# Point mutations in a minibinder against a bacterial SRPBCC family protein

The target was a bacterial SRPBCC family protein.

Target sequence: MGCYNSIVIEAPAEKVWDVLRNFHDLSWARNVVTKVEIVGDKPFFEVGAKRIVNGTFYETLLSFDNHAKKFSYSIDDGPGPASKDNLFGYVGELTVFSVTDNNSSFVLWKTTWELEKNEGVAQFLNPLYKALLQDLKTYII

Starting binder sequence: DKRLIASRFSPSVNEEISVSLDLEGDNYSGVFVLVDDDDPDDPILGSVTFDSNGNLVDMKPSEPLTPEELEELEKLAKEVIAAAQ

Co-folded model of the target and the binder:
């Protein structure tokens, strides 16, 4: 089970990654994210770093690869369909790829989960990912 | 991609109401966010679809909206959609 969302951004991959790589800073998501709280003492690039997005999505960094321009994270608890009582085994993965032909970027947001007790997780999450990727593009260009 | 974005504080529900919508066929689909001025740490958010007149077609919220909150969301959508046409 999962979602697959992507966007092309007419900017170099390093520029896009510099914005996206900070797990604790979602200021680029101007129309979707109202706040991010840092939980614990781990820096944004260290596995186990935690954030609370919009006071309601509790997330943990699972992997960080600066060279590959990739990180992954879990949803430990969330609102509605993303609740810890409904959503199990969630892994989100963001990757920035360089499109060398025109020095642009392809950003892939691939998410997977093992179980949902009640249907509707993808229907809840897909519009959020789409809006977040559009916010990223708008912020950069 | 012509995205419709609008935000407004509504005194009647004491909330900032935001939408971010894309035209998909004949409908406008995207996300909404409601932030209570007295409890900004607990927003209501989710997916939403409006028709071309700004009437609600579908919604999947993180929490149920009150009738008053839904009315204010629909008012904002109607204004931003009408302005885009």
């Amino acid at each position: 089970m999962g979602c697959y969302n992507s966007i092309v951004i007419e900017a170099p991959a390093e520029k896009v990654w510099d914005v996206l790589r900070n797990f604790h800073d979602l200021s680029w998501a101007r129309n979707v994210v109202t706040k991010v709280e840092i939980v614990g003492d781990k820096p944004f690039f260290e596995v186990g770093a935690k954030r609370i997005v919009n006071g309601t999505f509790y997330e943990t960094l699972l992997s960080f690869d600066n060279h590959a321009k990739k990180f992954s994270y879990s949803i430990d608890d969330g609102p509605g369909p993303a609740s810890k009582d409904n959503l199990f085994g969630y892994v989100g993965e963001l990757t920035v790829f360089s499109v060398t032909d025109n020095n642009s970027s392809f950003v892939l947001w691939k998410t997977t989960w093992e179980l949902e007790k009640n249907e509707g997780v993808a229907q809840f999450l897909n519009p959020l990912y789409k809006a977040l990727l559009q916010d990223l593009k708008t912020y950069i260009i | 991609d012509k995205r419709l974005i609008a935000s407004r504080f509504s005194p009647s529900v004491n909330e900032e109401i935001s939408v971010s919508l894309d035209l998909e066929g004949d409908n406008y689909s995207g996300v909404f966010v409601l932030v209570d001025d007295d409890d900004p740490d607990d927003p209501i958010l989710g997916s939403v679809t409006f028709d071309s007149n700004g009437n609600l077609v579908d919604m999947k919220p993180s929490e149920p909206l009150t009738p008053e909150e839904l009315e204010e969301l629909e008012k904002l959508a109607k204004e931003v959609i009408a302005a885009a046409q």

All structures and binding changes described here were computed predictions, not measurements.

## Glu24Ile

Glu24, on the binder's second strand, formed a salt bridge with target Lys130. Per the model, Glu24Ile probably impaired recognition of the target, and the starting design remained the parent sequence. The mutant could not be placed reliably on the target. Isoleucine has no charge to offer a lysine, so the lost ion pair was the likely cause.

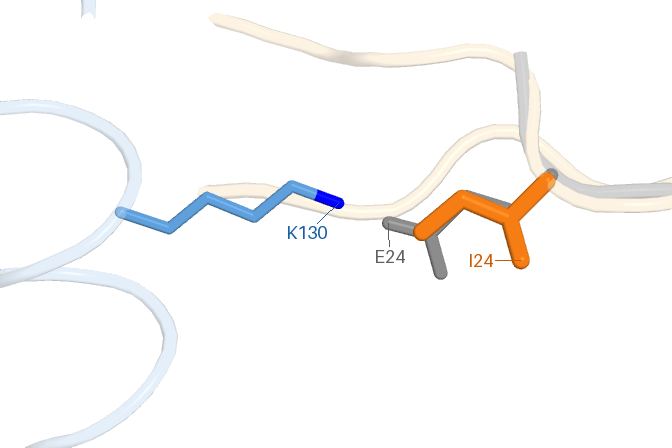
Glu24Ile is shown with the old side chain in gray, the new one in orange and target Lys130 in blue. These views use one predicted model apiece and draw its polar contacts as dashes; some don't hold up in repeat predictions, and the text doesn't count them.

## Arg3Glu

Arg3, in a loop near the binder's amino terminus, lay against Ala131 and Gln134 of a target helix. It also made a hydrogen bond to the Ala131 backbone and a salt bridge with target Asp135. According to the structural model, Arg3Glu greatly decreased binding, and it was rejected. No dependable complex emerged. Reversing the charge presumably turned attraction to Asp135 into repulsion.

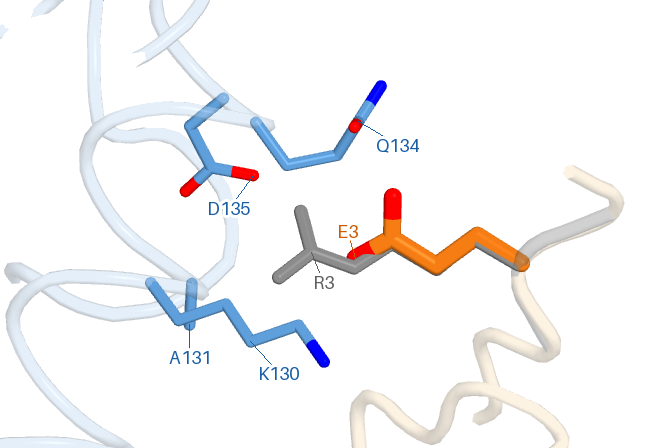
Arg3Glu is overlaid on the parent complex beside target Lys130, Ala131, Gln134 and Asp135.

## Arg3Thr

Threonine, short and neutral, replaced the same arginine that had paired with target Asp135. In comparison to the parent sequence, the binder carrying Arg3Thr showed a predicted loss of affinity and was set aside. Its position on the target was uncertain. Threonine could not form the salt bridge, but it introduced no opposing force from a like charge, which may explain why it cost less than glutamate.

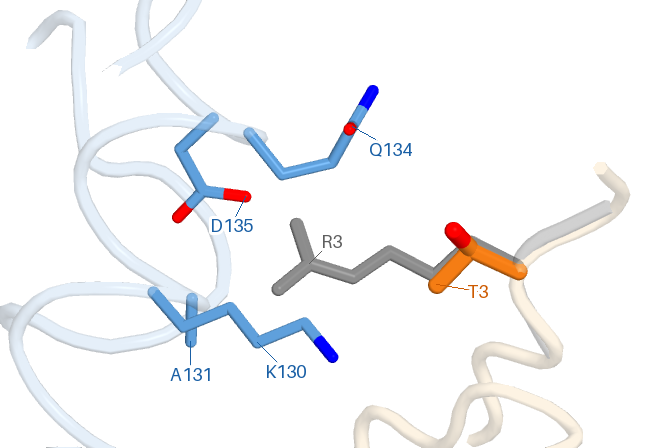
Arg3Thr is superimposed on the parent complex, with target Lys130, Ala131, Gln134 and Asp135.

## Pro40Trp

Pro40 sat in a binder loop and made no consistent contact with the target. Per the model, Pro40Trp probably impaired recognition severely, so proline was retained. The mutant had no well-defined binding mode, and direct contacts did not explain the loss. Proline restricts backbone rotation and may have held the loop in shape for neighboring Asp41, which paired with target Lys35.

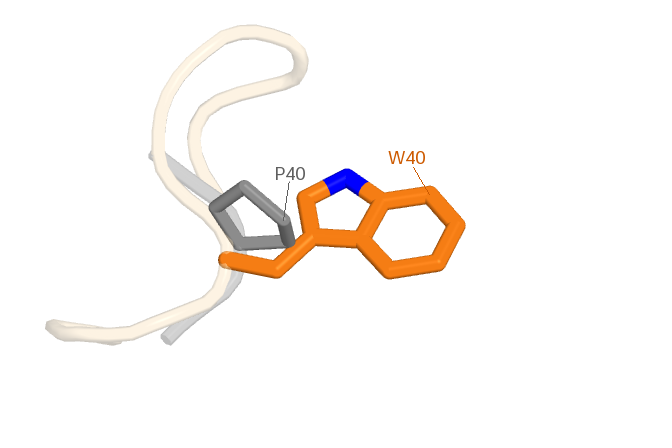
Pro40Trp is overlaid on the parent complex, with no target residue near enough to be drawn.

## Leu45Phe

Leu45, on the binder's fifth strand, nestled among target Asn54, Phe57, Phe124 and Leu128. According to the structural model, Leu45Phe sharply decreased binding, and it was discarded. The model gave no trustworthy arrangement of the two proteins. Both side chains are hydrophobic, so the likely problem was fitting a larger, rigid ring into this mostly nonpolar patch.

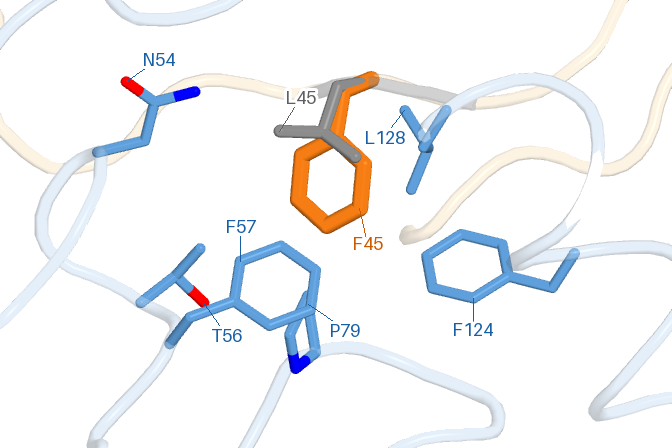
Leu45Phe is laid onto the parent complex among target Asn54, Thr56, Phe57, Pro79, Phe124 and Leu128.

## Ile5Thr

Ile5, on the binder's first strand, rested against target Asn31. In comparison to the parent sequence, the binder carrying Ile5Thr showed essentially no change in predicted affinity, and the mutation was not adopted. Threonine kept the Asn31 contact, and binder Ser20 now shared it. Binder Arg3 gained a hydrogen bond to the backbone of target Gln134 and packing against Asp135. Either β-branched side chain, polar or nonpolar, apparently served beside the asparagine.

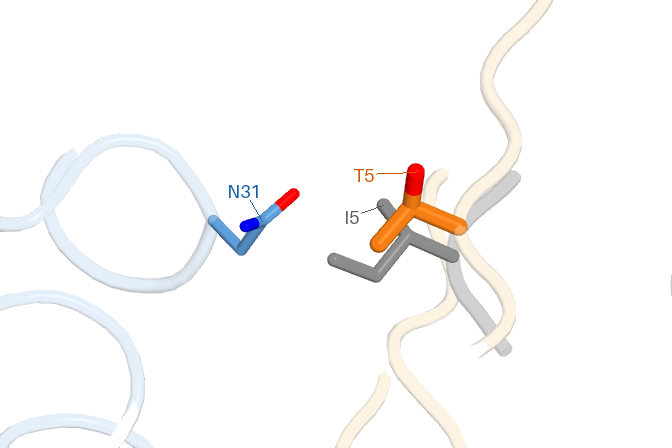
Ile5Thr is shown next to target Asn31.

## Arg3Gly

Arg3Gly removed the whole side chain from the residue that had engaged target Ala131, Gln134 and Asp135. Per the model, it probably weakened recognition greatly, and arginine stayed. No reliable bound structure was obtained. Glycine presumably gave up both packing and charge pairing, and it may also have loosened the loop.

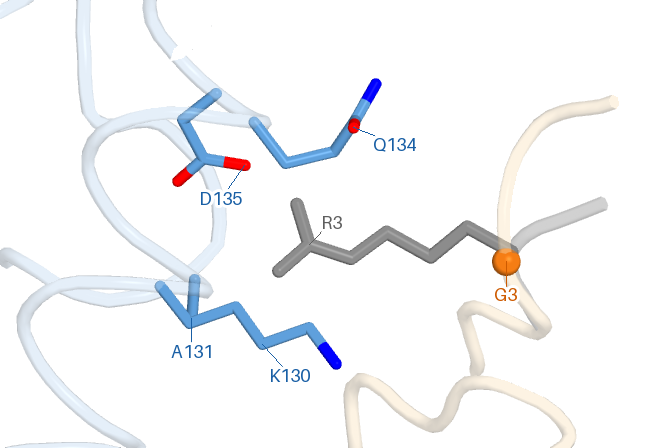
Arg3Gly is overlaid on the parent complex near target Lys130, Ala131, Gln134 and Asp135.

## Pro43Val

Pro43, on the binder's fifth strand, lay against target Asn54. According to the structural model, Pro43Val greatly increased binding, and this mutant became the parent sequence. Valine still touched Asn54, and binder Val35 now met target Thr34. Binder Asp41 lost its packing against target Lys35 and approached the like-charged Glu37.

These mixed shifts did not readily explain so large a gain. A plausible reason lay in the backbone: proline lacks an amide hydrogen and tends to disrupt strands, whereas valine favors them.

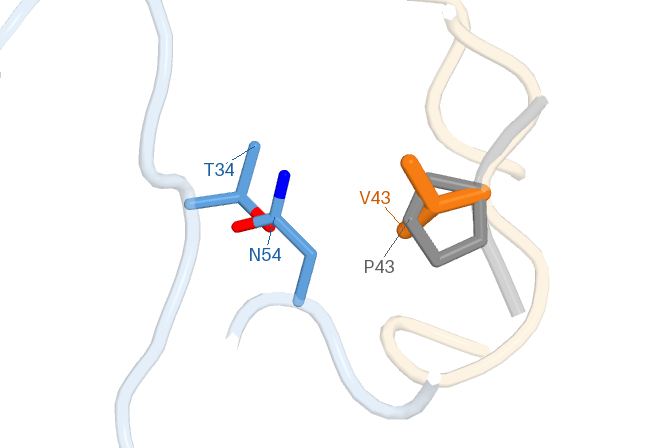
Pro43Val is shown with target Thr34 and Asn54.

## Ser62Asn

Ser62, in a binder loop, was tucked against target Pro79 and Phe124. In comparison to the parent sequence, which now contained Val43, the Ser62Asn mutant showed a large predicted loss of affinity and was dropped. Its contacts could not be assigned with confidence. The bulkier polar amide probably fitted poorly against these nonpolar rings.

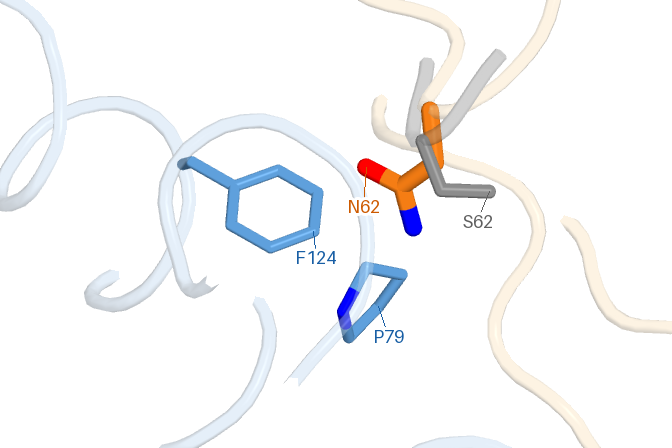
Ser62Asn is superimposed on the parent complex beside target Pro79 and Phe124.

## Asp22Gly

Asp22, on the binder's second strand, made a hydrogen bond to target Gln134. Per the model, Asp22Gly probably impaired recognition severely, and it was not kept. Glycine made no lasting target contact. Binder Arg3 gained packing against target Ala131 but lost its salt bridge with Asp135. The aspartate may therefore have helped to position Arg3 as well as supplying its own hydrogen bond.

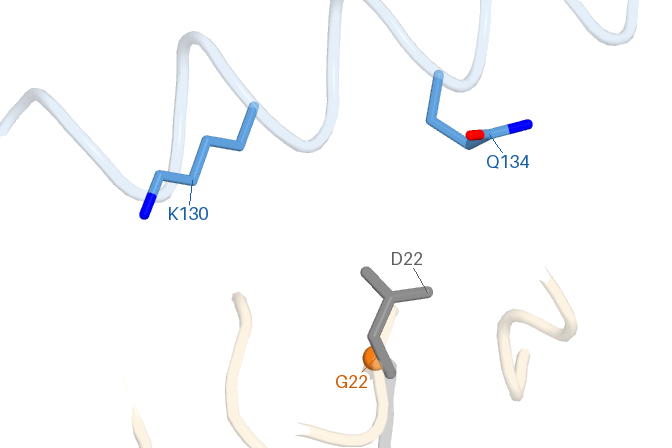
Asp22Gly is shown with target Lys130 and Gln134.

## Val35Ile

Val35, on the binder's fourth strand, touched target Thr34, and Val35Ile enlarged it by one carbon. According to the structural model, the mutation greatly decreased binding, so valine remained. The mutant's placement was unresolved. Such a cost from a conservative substitution suggested that there was little spare room at this position.

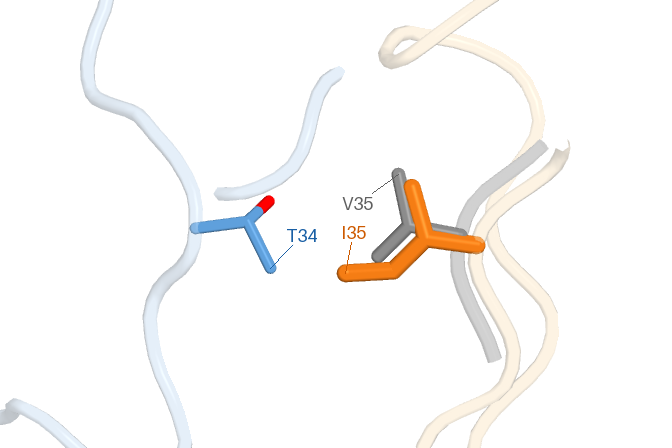
Val35Ile is shown beside target Thr34.

## Arg3Lys

In the current parent sequence, Arg3 lay against target Gln134, hydrogen-bonded to its backbone and paired with Asp135. Arg3Lys preserved the positive charge. Compared with that parent, the mutant showed a large loss of predicted affinity and was rejected. No convincing complex was found. Charge alone thus seemed insufficient: all the replacements at this position lacked arginine's reach and its flat guanidinium group, which can donate hydrogen bonds over a broad span.

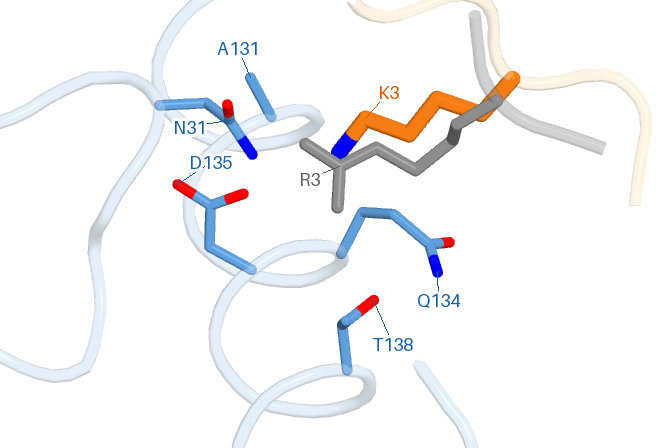
Arg3Lys is shown among target Asn31, Ala131, Gln134, Asp135 and Thr138.

## Val43Ser

Val43Ser put a small polar residue in place of the strand valine that touched target Asn54. Per the model, it probably impaired recognition greatly, and Val43 was retained. Serine made a hydrogen bond to the Asn54 backbone, and binder Asp41 regained packing against target Lys35, but binder Leu45 lost contact with target Phe124. Serine, like proline, favors strands less than valine does, so strand geometry and nonpolar bulk may have mattered more than the added hydrogen bond.

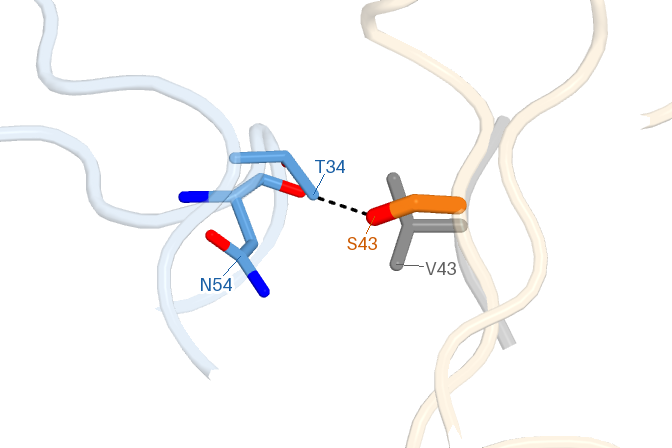
Val43Ser is shown with target Thr34 and Asn54.

## Gly46Lys

Gly46, on the binder's fifth strand, only grazed target Phe124. According to the structural model, Gly46Lys decreased binding steeply, and the parent sequence stood. The model could not settle on a bound arrangement. A long, charged side chain probably crowded a place that had held only a hydrogen atom.

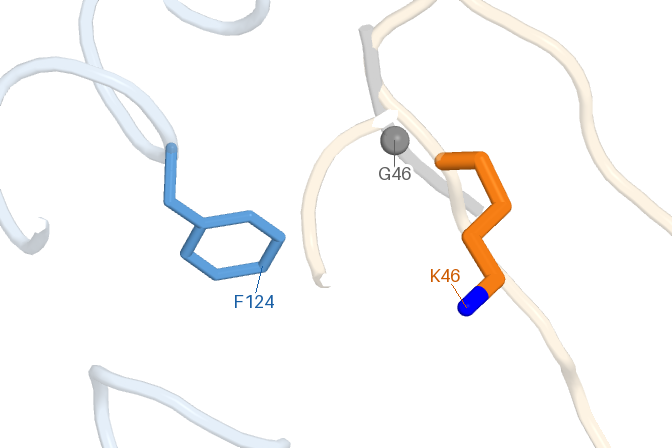
Gly46Lys is shown near target Phe124.

## Asp22Glu

Asp22Glu added a methylene group to the acidic side chain that hydrogen-bonded to target Gln134. In comparison to the parent sequence, the mutant showed a large computed loss of affinity and was discarded. Glutamate formed a salt bridge with target Lys130 instead. Contact with target Asn54 passed from binder Val43 to Leu45, and binder Arg3 lost its salt bridge with target Asp135. Both replacements of Asp22 thus broke the same hydrogen bond and ion pair, suggesting that this polar network depended on aspartate's exact length.

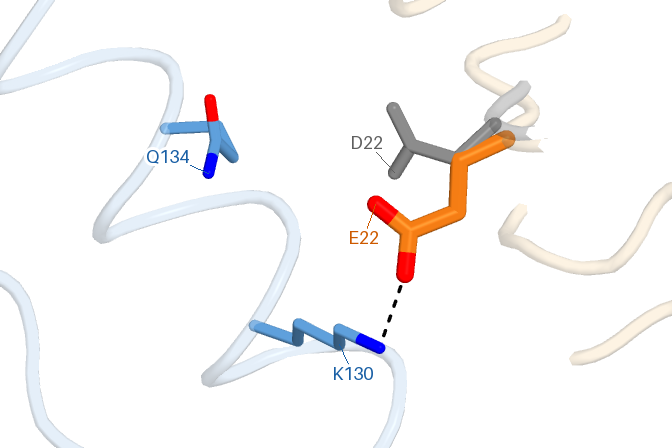
Asp22Glu is shown with target Lys130 and Gln134.

## Leu45Val

Binder Leu45 contacted target Phe57, Phe124 and Leu128 in the current parent. Per the model, shortening it by Leu45Val probably impaired recognition severely, and leucine was kept. The bound structure was uncertain, but valine likely fell short of the hydrophobic patch. Together with Leu45Phe, this pointed to a need for leucine's particular size and shape.

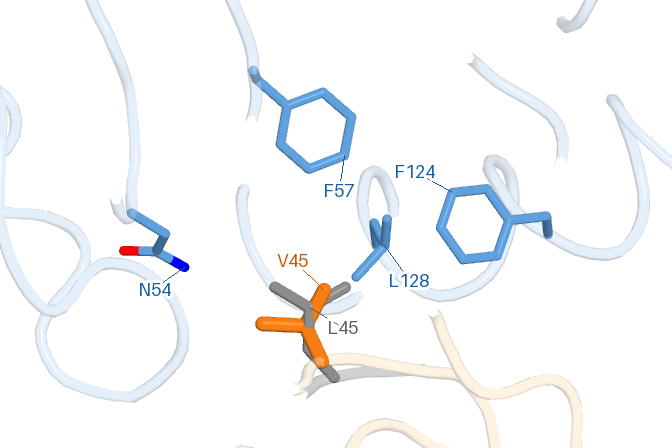
Leu45Val is shown among target Asn54, Phe57, Phe124 and Leu128.

## Ser47Gly

Ser47, on the binder's fifth strand, sat against Pro127 in a target helix. According to the structural model, Ser47Gly greatly increased binding, and the parent sequence became Pro43Val + Ser47Gly. Glycine merely brushed Pro127, and no new contacts appeared to account for the gain. Removing the serine side chain may have relieved crowding or avoided burying a hydroxyl group against the nonpolar ring.

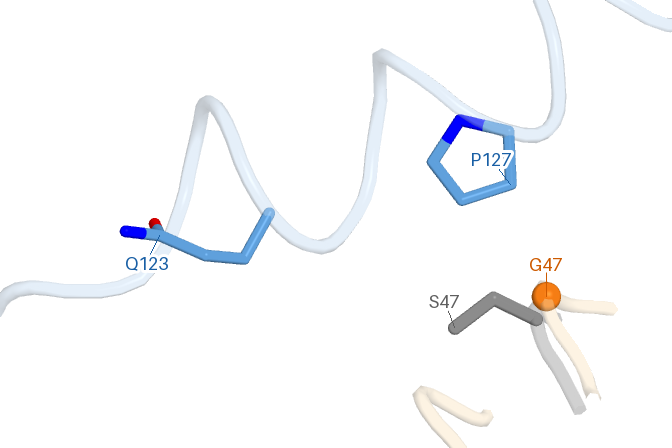
Ser47Gly is shown with target Gln123 and Pro127.

## Val35Gln

In the new parent sequence, Val35 made only glancing contact with target Thr34. In comparison to this parent, the binder carrying Val35Gln showed a large predicted loss of affinity and was set aside. Glutamine packed more fully against Thr34, so the contacts did not explain the result. As with isoleucine, a side chain larger than valine may have been hard to accommodate.

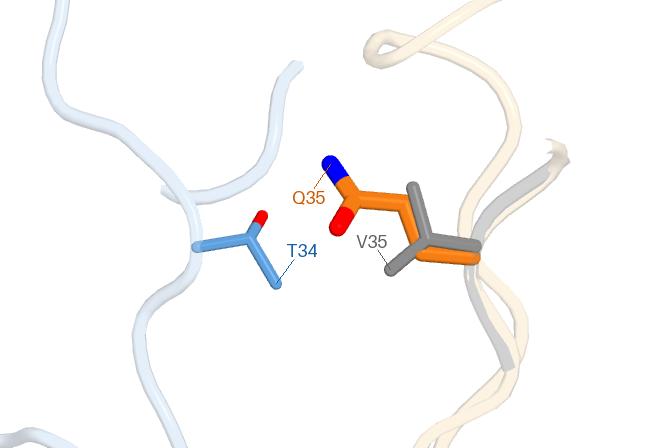
Val35Gln is shown beside target Thr34.

## Lys60Phe

Lys60, on the binder's sixth strand, lay along target Gln123. Per the model, Lys60Phe probably enhanced recognition of the target, and it was carried forward. Phenylalanine kept the Gln123 contact, while binder Asp41 gained one with target Gly55. The lysine had formed no salt bridge with the target, so a flat, uncharged ring may have supplied packing without the cost of partly burying a charge.

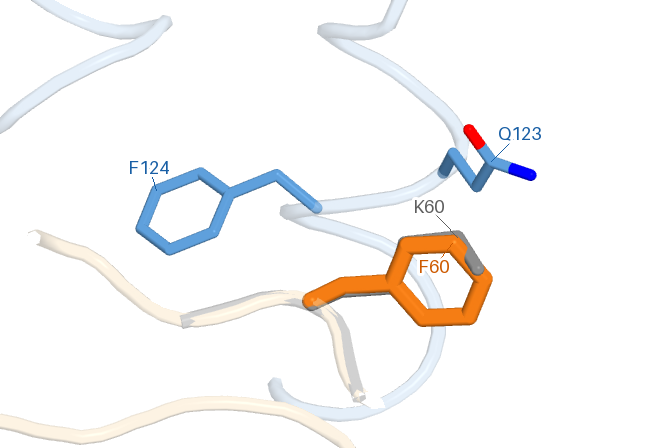
Lys60Phe is shown with target Gln123 and Phe124.

## Pro43Val + Ser47Gly + Lys60Phe

The best design in the series carried these three mutations and was predicted to bind far better than the starting binder, with a confidently modelled interface.

Final binder sequence: DKRLIASRFSPSVNEEISVSLDLEGDNYSGVFVLVDDDDPDDVILGGVTFDSNGNLVDMFPSEPLTPEELEELEKLAKEVIAAAQ

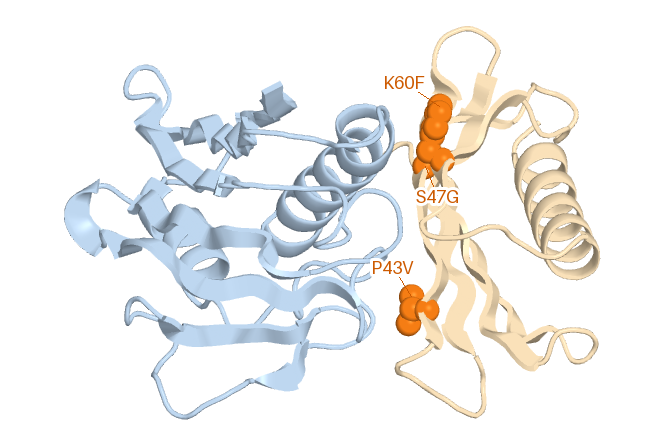
The final complex is shown with the target in pale blue, the binder in pale orange and the Pro43Val + Ser47Gly + Lys60Phe sites as orange spheres.

## What the predictions favored

Along the target's helical surface, the predictions favored a precise set of polar binder residues: Arg3 pairing with target Asp135 and contacting Gln134 and Thr138, Asp22 hydrogen-bonding to target Gln134, and Glu24 pairing with target Lys130. Removing any of these charges was disfavored, as were the charge-preserving Arg3Lys and Asp22Glu.

Against the target's nonpolar residues, size appeared decisive. The preferred binder had leucine at position 45, against target Leu128, rather than valine or phenylalanine. It stayed small nearby, with glycine at 46, glycine at 47 opposite target Pro127, and serine at 62 beside target Pro79 and Phe124. At position 60, phenylalanine was preferred to lysine against target Gln123.

Elsewhere, the model favored compact, strand-forming valines at binder positions 35 and 43, facing target Thr34 and Asn54, and proline over tryptophan at 40. Position 5 accepted either isoleucine or threonine. Overall, the predictions argued against enlarging the small side chains, placing proline or serine at 43, and assuming that a chemically similar residue would be an equivalent one.